Nanobody variants against bacterioferritin

The target is a bacterial bacterioferritin: MRGHQEVVEALNAILSAELAAINQYYVHYKMCENWGYSKLAGKKREESLEEMRDADHLIERILFLGGVPNMQRMNPVCVGEDPIEQHRLDLEMELEATKRLNEAIRLSHENGDNGTRHLLEEMLESEESSVDWLEAQLGIVEKIGEAAYLAEQM

The starting nanobody, numbered sequentially like the target and not by an antibody scheme: QVQLQESGGGLVQAGGSLRLSCAASGSSVSKYMMDWDRQAPGKQRELVATIAPSGFIFYADSVKGRFTISRDNAKNTVYLQMNSLKPEDTAVYYCNAQDTRRRPERPDYWGQGTQVTVSS

Co-folded model of the target and the binder:
Amino acid sequence: MRGHQEVVEALNAILSAELAAINQYYVHYKMCENWGYSKLAGKKREESLEEMRDADHLIERILFLGGVPNMQRMNPVCVGEDPIEQHRLDLEMELEATKRLNEAIRLSHENGDNGTRHLLEEMLESEESSVDWLEAQLGIVEKIGEAAYLAEQM
Amino acid sequence: QVQLQESGGGLVQAGGSLRLSCAASGSSVSKYMMDWDRQAPGKQRELVATIAPSGFIFYADSVKGRFTISRDNAKNTVYLQMNSLKPEDTAVYYCNAQDTRRRPERPDYWGQGTQVTVSS
Repeated sequence: MRGHQEVVEALNAILSAELAAINQYYVHYKMCENWGYSKLAGKKREESLEEMRDADHLIERILFLGGVPNMQRMNPVCVGEDPIEQHRLDLEMELEATKRLNEAIRLSHENGDNGTRHLLEEMLESEESSVDWLEAQLGIVEKIGEAAYLAEQM
Repeated sequence: QVQLQESGGGLVQAGGSLRLSCAASGSSVSKYMMDWDRQAPGKQRELVATIAPSGFIFYADSVKGRFTISRDNAKNTVYLQMNSLKPEDTAVYYCNAQDTRRRPERPDYWGQGTQVTVSS
């Protein structure tokens, strides 16, 4: 099926962000594991795997629309030096992802591409779940302090 | 339901190569995100490489440039070509299949593992 060029370009922009997200969560997972925060490491690992699944769906959709997936461009990966900074960087990344997804959803609708809109809406729900979790973690840190928070993450 | 069987492990000297195979039955490997994971004694299982239905590939930093994951749909098999092996690559290697469709959540399918031992 041949899709609209600007939809394919939007999907490749999202893919560039997903490739960065895979690596950012993966690095944060390994860092938390190294520090002994096993609960955080497990969560970051699952986030990285989810981003891999999302990248796979984007690639399949781009190909279905007759486009070429751009695997050579990746958004910047931002690595935090401690778990709280990591949460803040991951939250910033997720908030940018939700904004990008909402814009692409509008574009897909305007071009009559409901198949793409449906995929992006499912991805948006996932990213919003990640935002919710990260905001909750940062809220807990604010309430009980970093040392107490990290003690519970072992 | 997919069934997975790893093979190709063994003992190899540092700097050597091995090719692992993950043969699948009951379903096509092309439907799953296929992972190689490894578990060294006393350590947690770690992700090594992934190949997804689209052909998307991910490698752990520790194996980039040395390991290559591939899929042969006609043979219903996933491979891990391991070059320039190091003693720290010593582990049991597991094949895993994940259905990537969103809800309902679906179980992973695991093989029994194949031992890789790299002597110094």

All structures and changes in binding described here are computed predictions, not laboratory measurements.

1. Compared with the starting design, the binder carrying R106H shows a predicted gain in affinity. Position 106 lies in CDR3, and neither side chain holds a steady contact with the target. The new packing appears elsewhere, with binder T50 against target M52 and binder P104 against target R53. Removing a long, positive side chain may let the loop settle differently, but no direct contact explains the gain. This variant becomes the baseline.

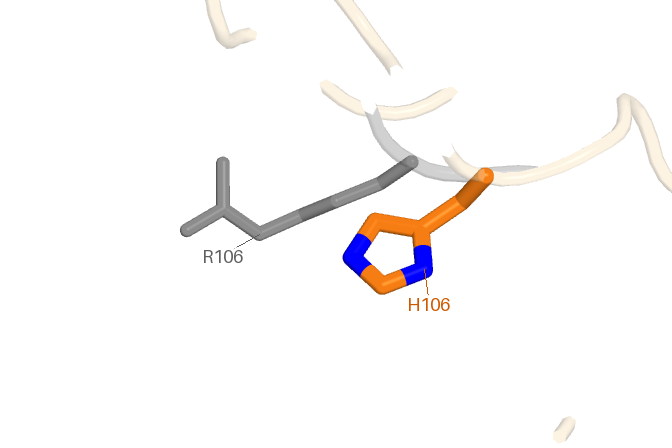
The R106H site, with the old side chain in gray and the new one in orange; target residues, blue in these close-ups, are too distant to be drawn here. Dashes in these pictures mark polar contacts in a single prediction; the text goes by what most predictions agree on, which may be fewer bonds.

2. The pair D35E/T100E outperforms the baseline in the prediction. In CDR1, D35 only grazes target L49, whereas glutamate, one methylene longer, makes a salt bridge with target R45. The CDR3 mutation looks more mixed: E100 keeps a hydrogen bond to target H57 and packs against target D56, but brings its negative charge close to D56 and E60. In the framework, binder E46 gains a salt bridge with target K30, though near the like-charged E33, and the backbone of binder D61 hydrogen-bonds to target Y26. Binder P104 loses its packing on target R53. We cannot yet divide the credit, and both mutations are carried forward.

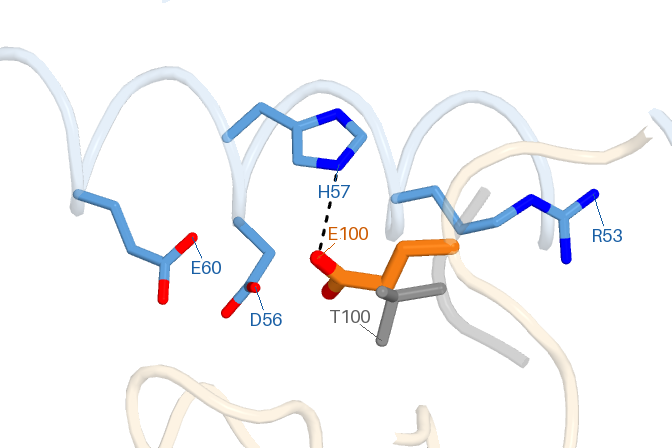
T100E with target residues R53, D56, H57 and E60.

3. For F58G, the predicted effect on binding is strongly unfavorable. In the baseline, this CDR2 phenylalanine lies against target I22, Y26 and M52, a hydrophobic patch well suited to an aromatic ring. With glycine there, the binder has no reliable placement on the target, so we have no new contacts to read. The likely cause is the loss of that buried surface, perhaps with added backbone flexibility. F58 stays.

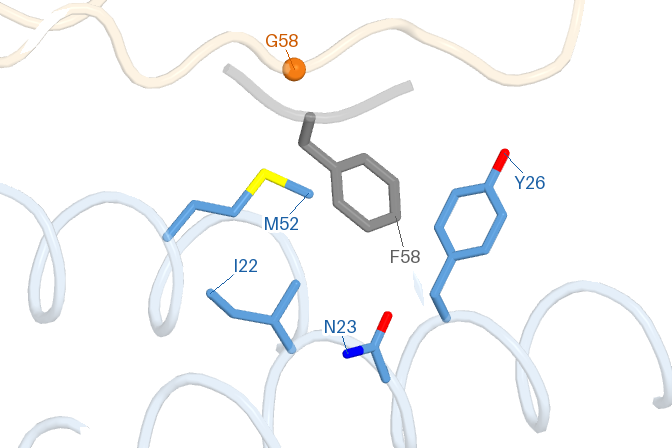
F58G with target residues I22, N23, Y26 and M52.

4. R102I comes out as unfavorable for predicted binding. Here the CDR3 arginine forms a salt bridge with the target's E46 and packs along target R53, despite their like charges. Isoleucine cannot make the ion pair and finds no lasting contact to replace it, which probably accounts for the loss in this version of the loop. The baseline is unchanged.

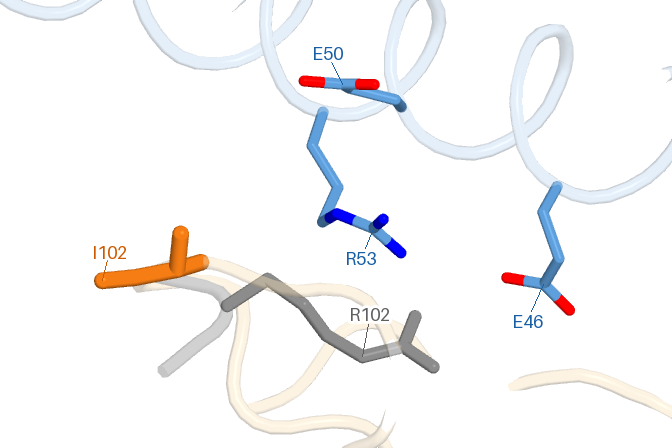
R102I with target residues E46, E50 and R53.

5. Were the binder to take on E100T, the expected result would be an improvement in binding. This reversion gives up the glutamate's contacts with target H57 and D56, but it also withdraws a negative charge from beside D56 and E60, plausibly relieving repulsion. T100 packs against target R53, binder M33 gains packing on target M52, and binder R102 now pairs with target E50 and D54. The variant becomes the baseline. It differs from variant 1 only by D35E, so we can now credit that mutation with a predicted gain of its own.

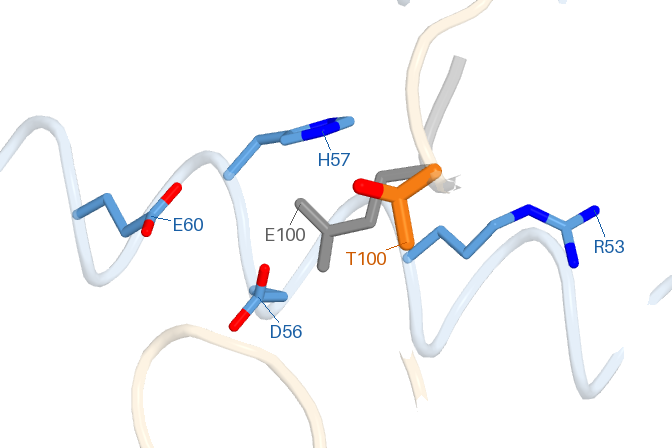
E100T with target residues R53, D56, H57 and E60.

6. Relative to the baseline, the binder with M33L shows a loss of predicted affinity. The CDR1 methionine packs against target L49, M52 and R53, while leucine only brushes L49 and R53. Both are hydrophobic, so the difference is probably one of shape, with the longer, unbranched methionine better able to reach this surface. The mutation is set aside.

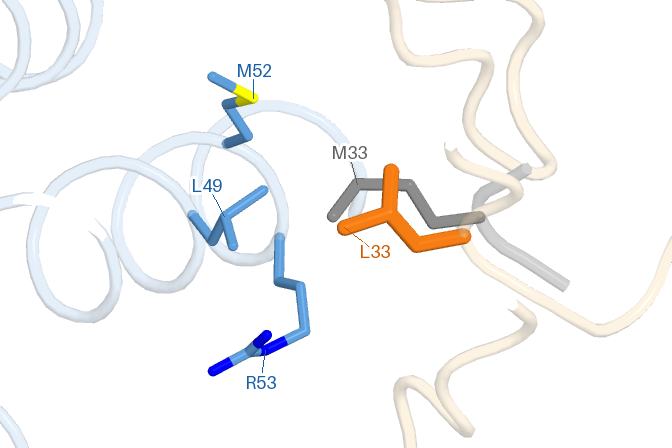
M33L with target residues L49, M52 and R53.

7. The set S28T/K31D/E35D/A52M underperforms the baseline by a wide margin in the prediction. No dependable complex emerges, so we can reason only from the old contacts. Binder S28 and K31 in CDR1 have no steady partners. E35D shortens the side chain that reaches target R45, and A52M puts a much larger residue where a CDR2 alanine already sits against target D56. A lost salt bridge and crowding are both plausible, but neither is isolated. None of these mutations is kept.

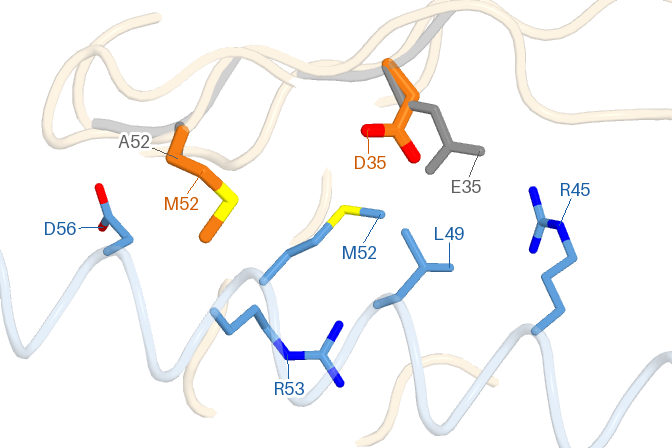
A52M and E35D laid onto the earlier design's pose, with target residues R45, L49, M52, R53 and D56.

8. The computed effect of S54R/G55T/F58I/R102G on binding is sharply unfavorable, and the binder's position on the target is again uncertain. In the baseline, binder S54 hydrogen-bonds to target D56 through both backbone and side chain, and packs against I59 and E60. Its neighbor G55 just touches target D56. The variant enlarges both, replaces the F58 ring on the hydrophobic patch with a smaller branched group, and removes the salt bridges from R102 to target E50 and D54. Any of these could contribute, and the baseline stands.

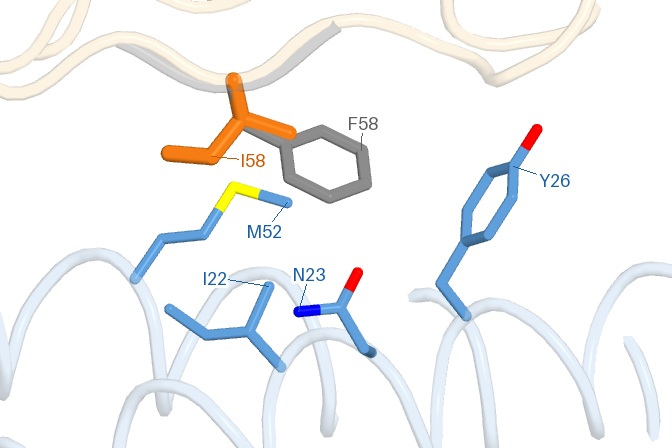
F58I laid onto the earlier design's pose, with target residues I22, N23, Y26 and M52.

9. M33L/R101G/R102I/D108S is computed to be favorable for binding, although two of its mutations lost ground when tried singly. I102 gives up the arginine's salt bridges but now packs against target H57, E122 and M123. Binder H106 gains a hydrogen bond and packing with target R53, while T100 loses its packing there. L33 retains only target R53, G101 grazes the same residue, and position 108 has no steady contact before or after. My reading is that CDR3 rearranges, perhaps helped by the flexible glycine, so that isoleucine finds a surface it missed in variant 4, which also carried E100. All four mutations enter the baseline, with no way to credit any one.

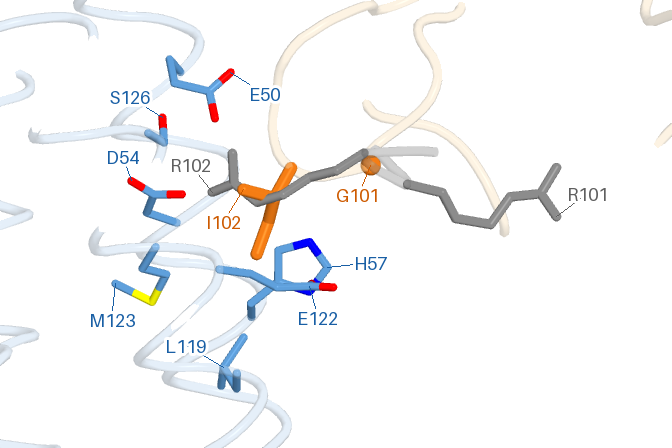
R102I and R101G with target residues E50, D54, H57, L119, E122, M123 and S126.

10. If the binder takes on P104G/P107E, the prediction is for improved binding. Neither CDR3 position holds a steady target contact, before or after. The change shows at binder R103, which now packs against target E122 and forms a salt bridge with E125. Proline restricts the backbone, so replacing these two may free the loop to bring the arginine to that acidic stretch of helix. Both mutations are carried forward.

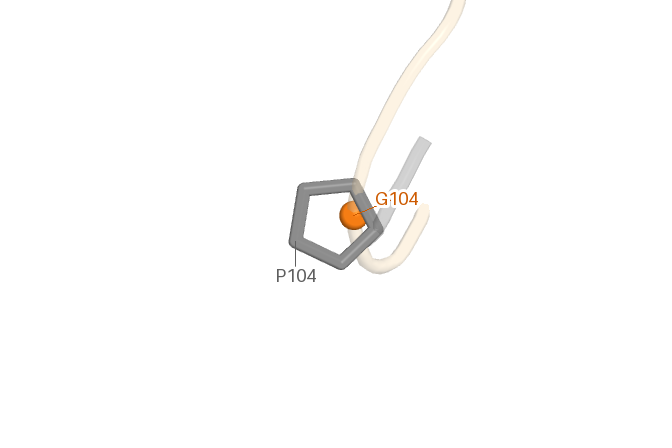
P104G, with no target residue near enough to be drawn.

11. Against the baseline, the binder carrying P53A shows a drop in predicted affinity. This CDR2 proline packs against target D56, whereas alanine makes only glancing contact with D56 and E60. Unlike the prolines just removed, it touches the target directly, and its rigid ring may also help position the neighboring S54. P53 is retained.

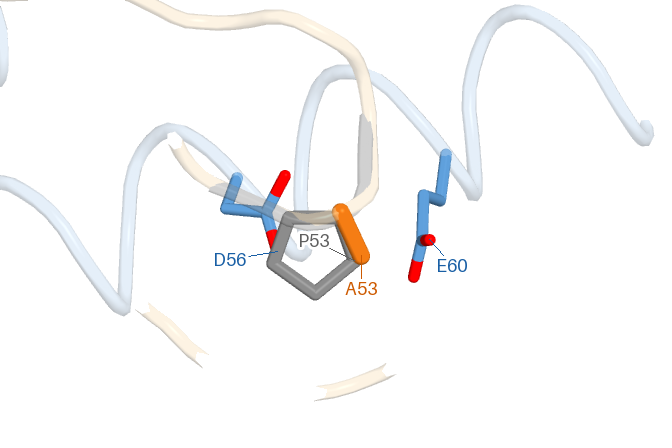
P53A with target residues D56 and E60.

12. The pair P53K/S54P falls far short of the baseline in the prediction, with no trustworthy binding pose. Lysine might seem a good partner for target D56 and E60, but it removes the proline that packs on D56. Proline at 54 has neither a hydroxyl nor a backbone NH, so it cannot donate hydrogen bonds to D56 as serine can. Shifting the proline by one position probably distorts the turn as well. Neither mutation is kept.

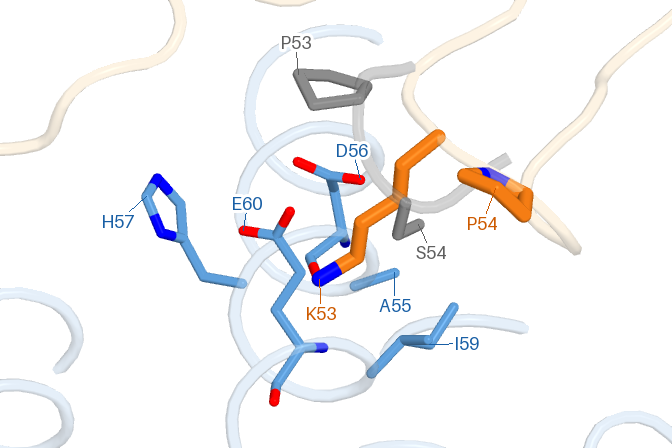
P53K and S54P laid onto the earlier design's pose, with target residues A55, D56, H57, I59 and E60.

13. For F56Y/T100E/G101H/R103V, the predicted effect on binding is roughly nil. In CDR2, tyrosine occupies the same hydrophobic site as phenylalanine, against target L19, I22, M52, I59 and M71. E100 keeps the backbone hydrogen bond to target H57 and adds packing on R53 and D56, but again sits near the acidic D56 and E60. H101, like the glycine, scarcely touches target R53. V103 still packs against target E122 and E125, without the salt bridge. Most contacts survive, though small gains and losses could be canceling. The baseline stays as it is.

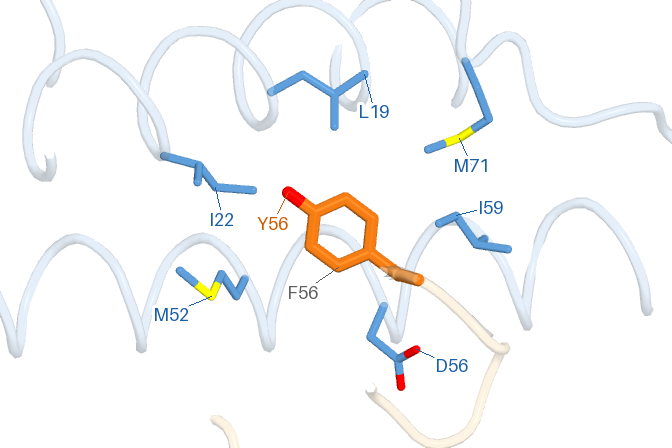
F56Y with target residues L19, I22, M52, D56, I59 and M71.

14. E35D/I102R/R103G/H106R is predicted to be highly unfavorable for binding. D35 loses the salt bridge to target R45. R102 keeps packing on target E122 but not on H57 or M123, and G103 gives up the contacts with E122 and E125. R106 gains a salt bridge with target E50, but trades the histidine's hydrogen bond to target R53 for like charges at close range. Elsewhere, binder D61 leaves target Y26, the backbone of binder L47 bonds to it instead, and S54 adds packing on target D56. The losses at several sites seem to outweigh these gains, and the variant is dropped.

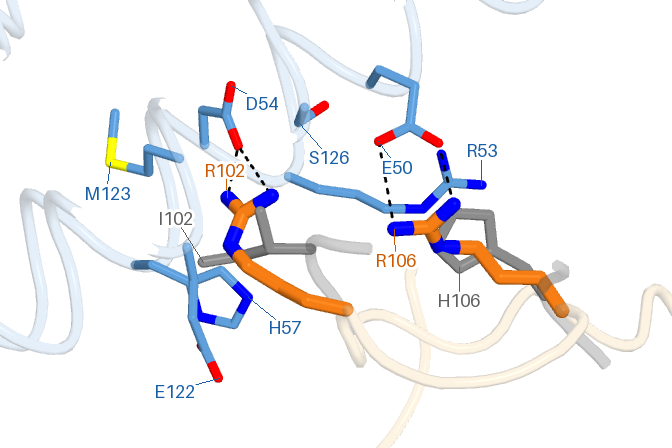
I102R and H106R with target residues E50, R53, D54, H57, E122, M123 and S126.

15. With S54Y/I102R, we would expect essentially no change in binding. Y54 preserves the backbone hydrogen bond to target D56, packs against D56 and E60, and adds a hydrogen bond to E60. Nearby, binder G55 gains a backbone hydrogen bond to target D56, F56 packs on target A55, and L33 packs on target R53. CDR3, however, loosens: R102 only skims target E125, and R103 loses its packing and salt bridge. Gains around CDR2 may be offsetting those losses, which would mean that position 54 can accommodate a large residue. The baseline is kept.

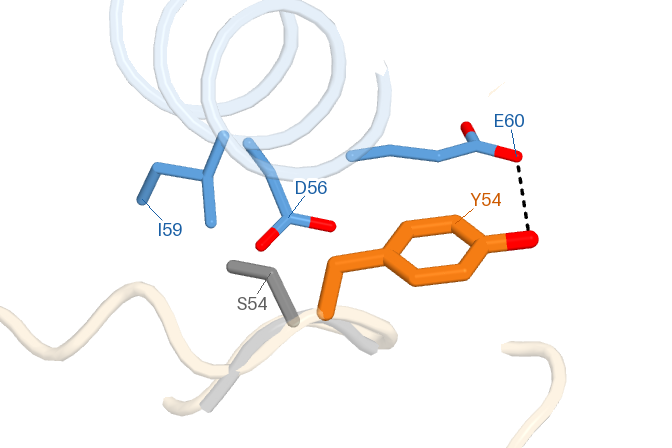
S54Y with target residues D56, I59 and E60.

16. Compared with the baseline, the binder carrying L33Y shows a large loss of predicted affinity. Leucine makes only light contact with target L49 and R53, which might suggest room to fill, yet with tyrosine the binder has no well-defined pose. Since methionine packed here in earlier designs, the site probably accepts a slim, flexible chain but not a broad, rigid ring. L33 stays.

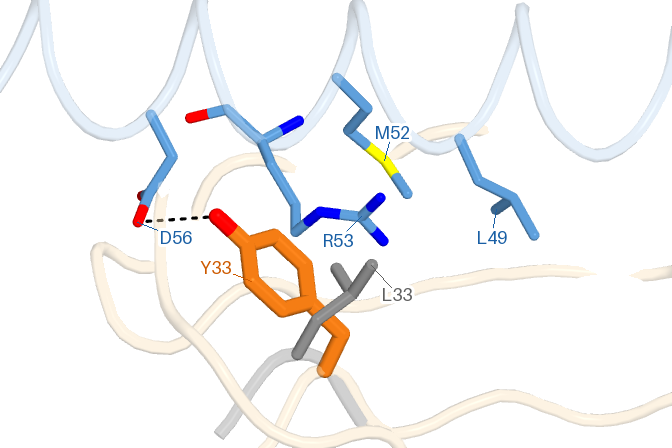
L33Y laid over target residues L49, M52, R53 and D56.

The best design overall is variant 10, which carries M33L/D35E/R101G/R102I/P104G/R106H/P107E/D108S. It is predicted to bind far better than the starting nanobody, with a confidently modelled interface.

Its sequence is: QVQLQESGGGLVQAGGSLRLSCAASGSSVSKYLMEWDRQAPGKQRELVATIAPSGFIFYADSVKGRFTISRDNAKNTVYLQMNSLKPEDTAVYYCNAQDTGIRGEHESYWGQGTQVTVSS

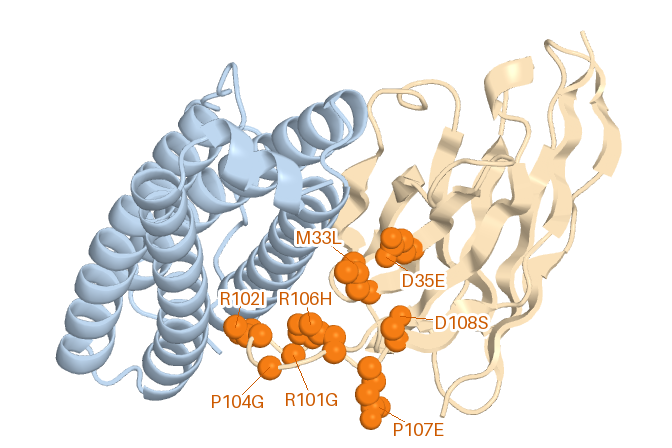
The whole final complex, with the target in pale blue, the binder in pale orange and the side chains that differ from the start as orange spheres.

On this largely helical face of bacterioferritin, the predictions favor aromatic residues at binder positions 56 and 58, covering the hydrophobic patch of target L19, I22, Y26, M52, I59 and M71. Phenylalanine serves at both, and tyrosine appears tolerated at 56. Beside them, they favor a CDR2 turn with a small residue at 52, proline at 53 and a residue at 54 whose backbone can hydrogen-bond to target D56. Target R45 is best met by glutamate at binder position 35, alongside the framework's D37, while binder E46 pairs with target K30.

In CDR3, the favored arrangement has Q98 and H106 hydrogen-bonding to target R53, a neutral T100 at target H57, I102 packing on target H57, E122 and M123, and R103 reaching target E125. The value of isoleucine at 102 depends on the surrounding loop, which does best here with glycines at 101 and 104 and no proline at 107.

The predictions argue against removing the ring at 58, disturbing the proline at 53, shortening the acid at 35 or putting a bulky aromatic at 33, where methionine beat leucine in the only direct comparison. They also suggest caution with like charges, whether an acid at binder 100 near target D56 and E60 or an arginine at binder 106 near target R53.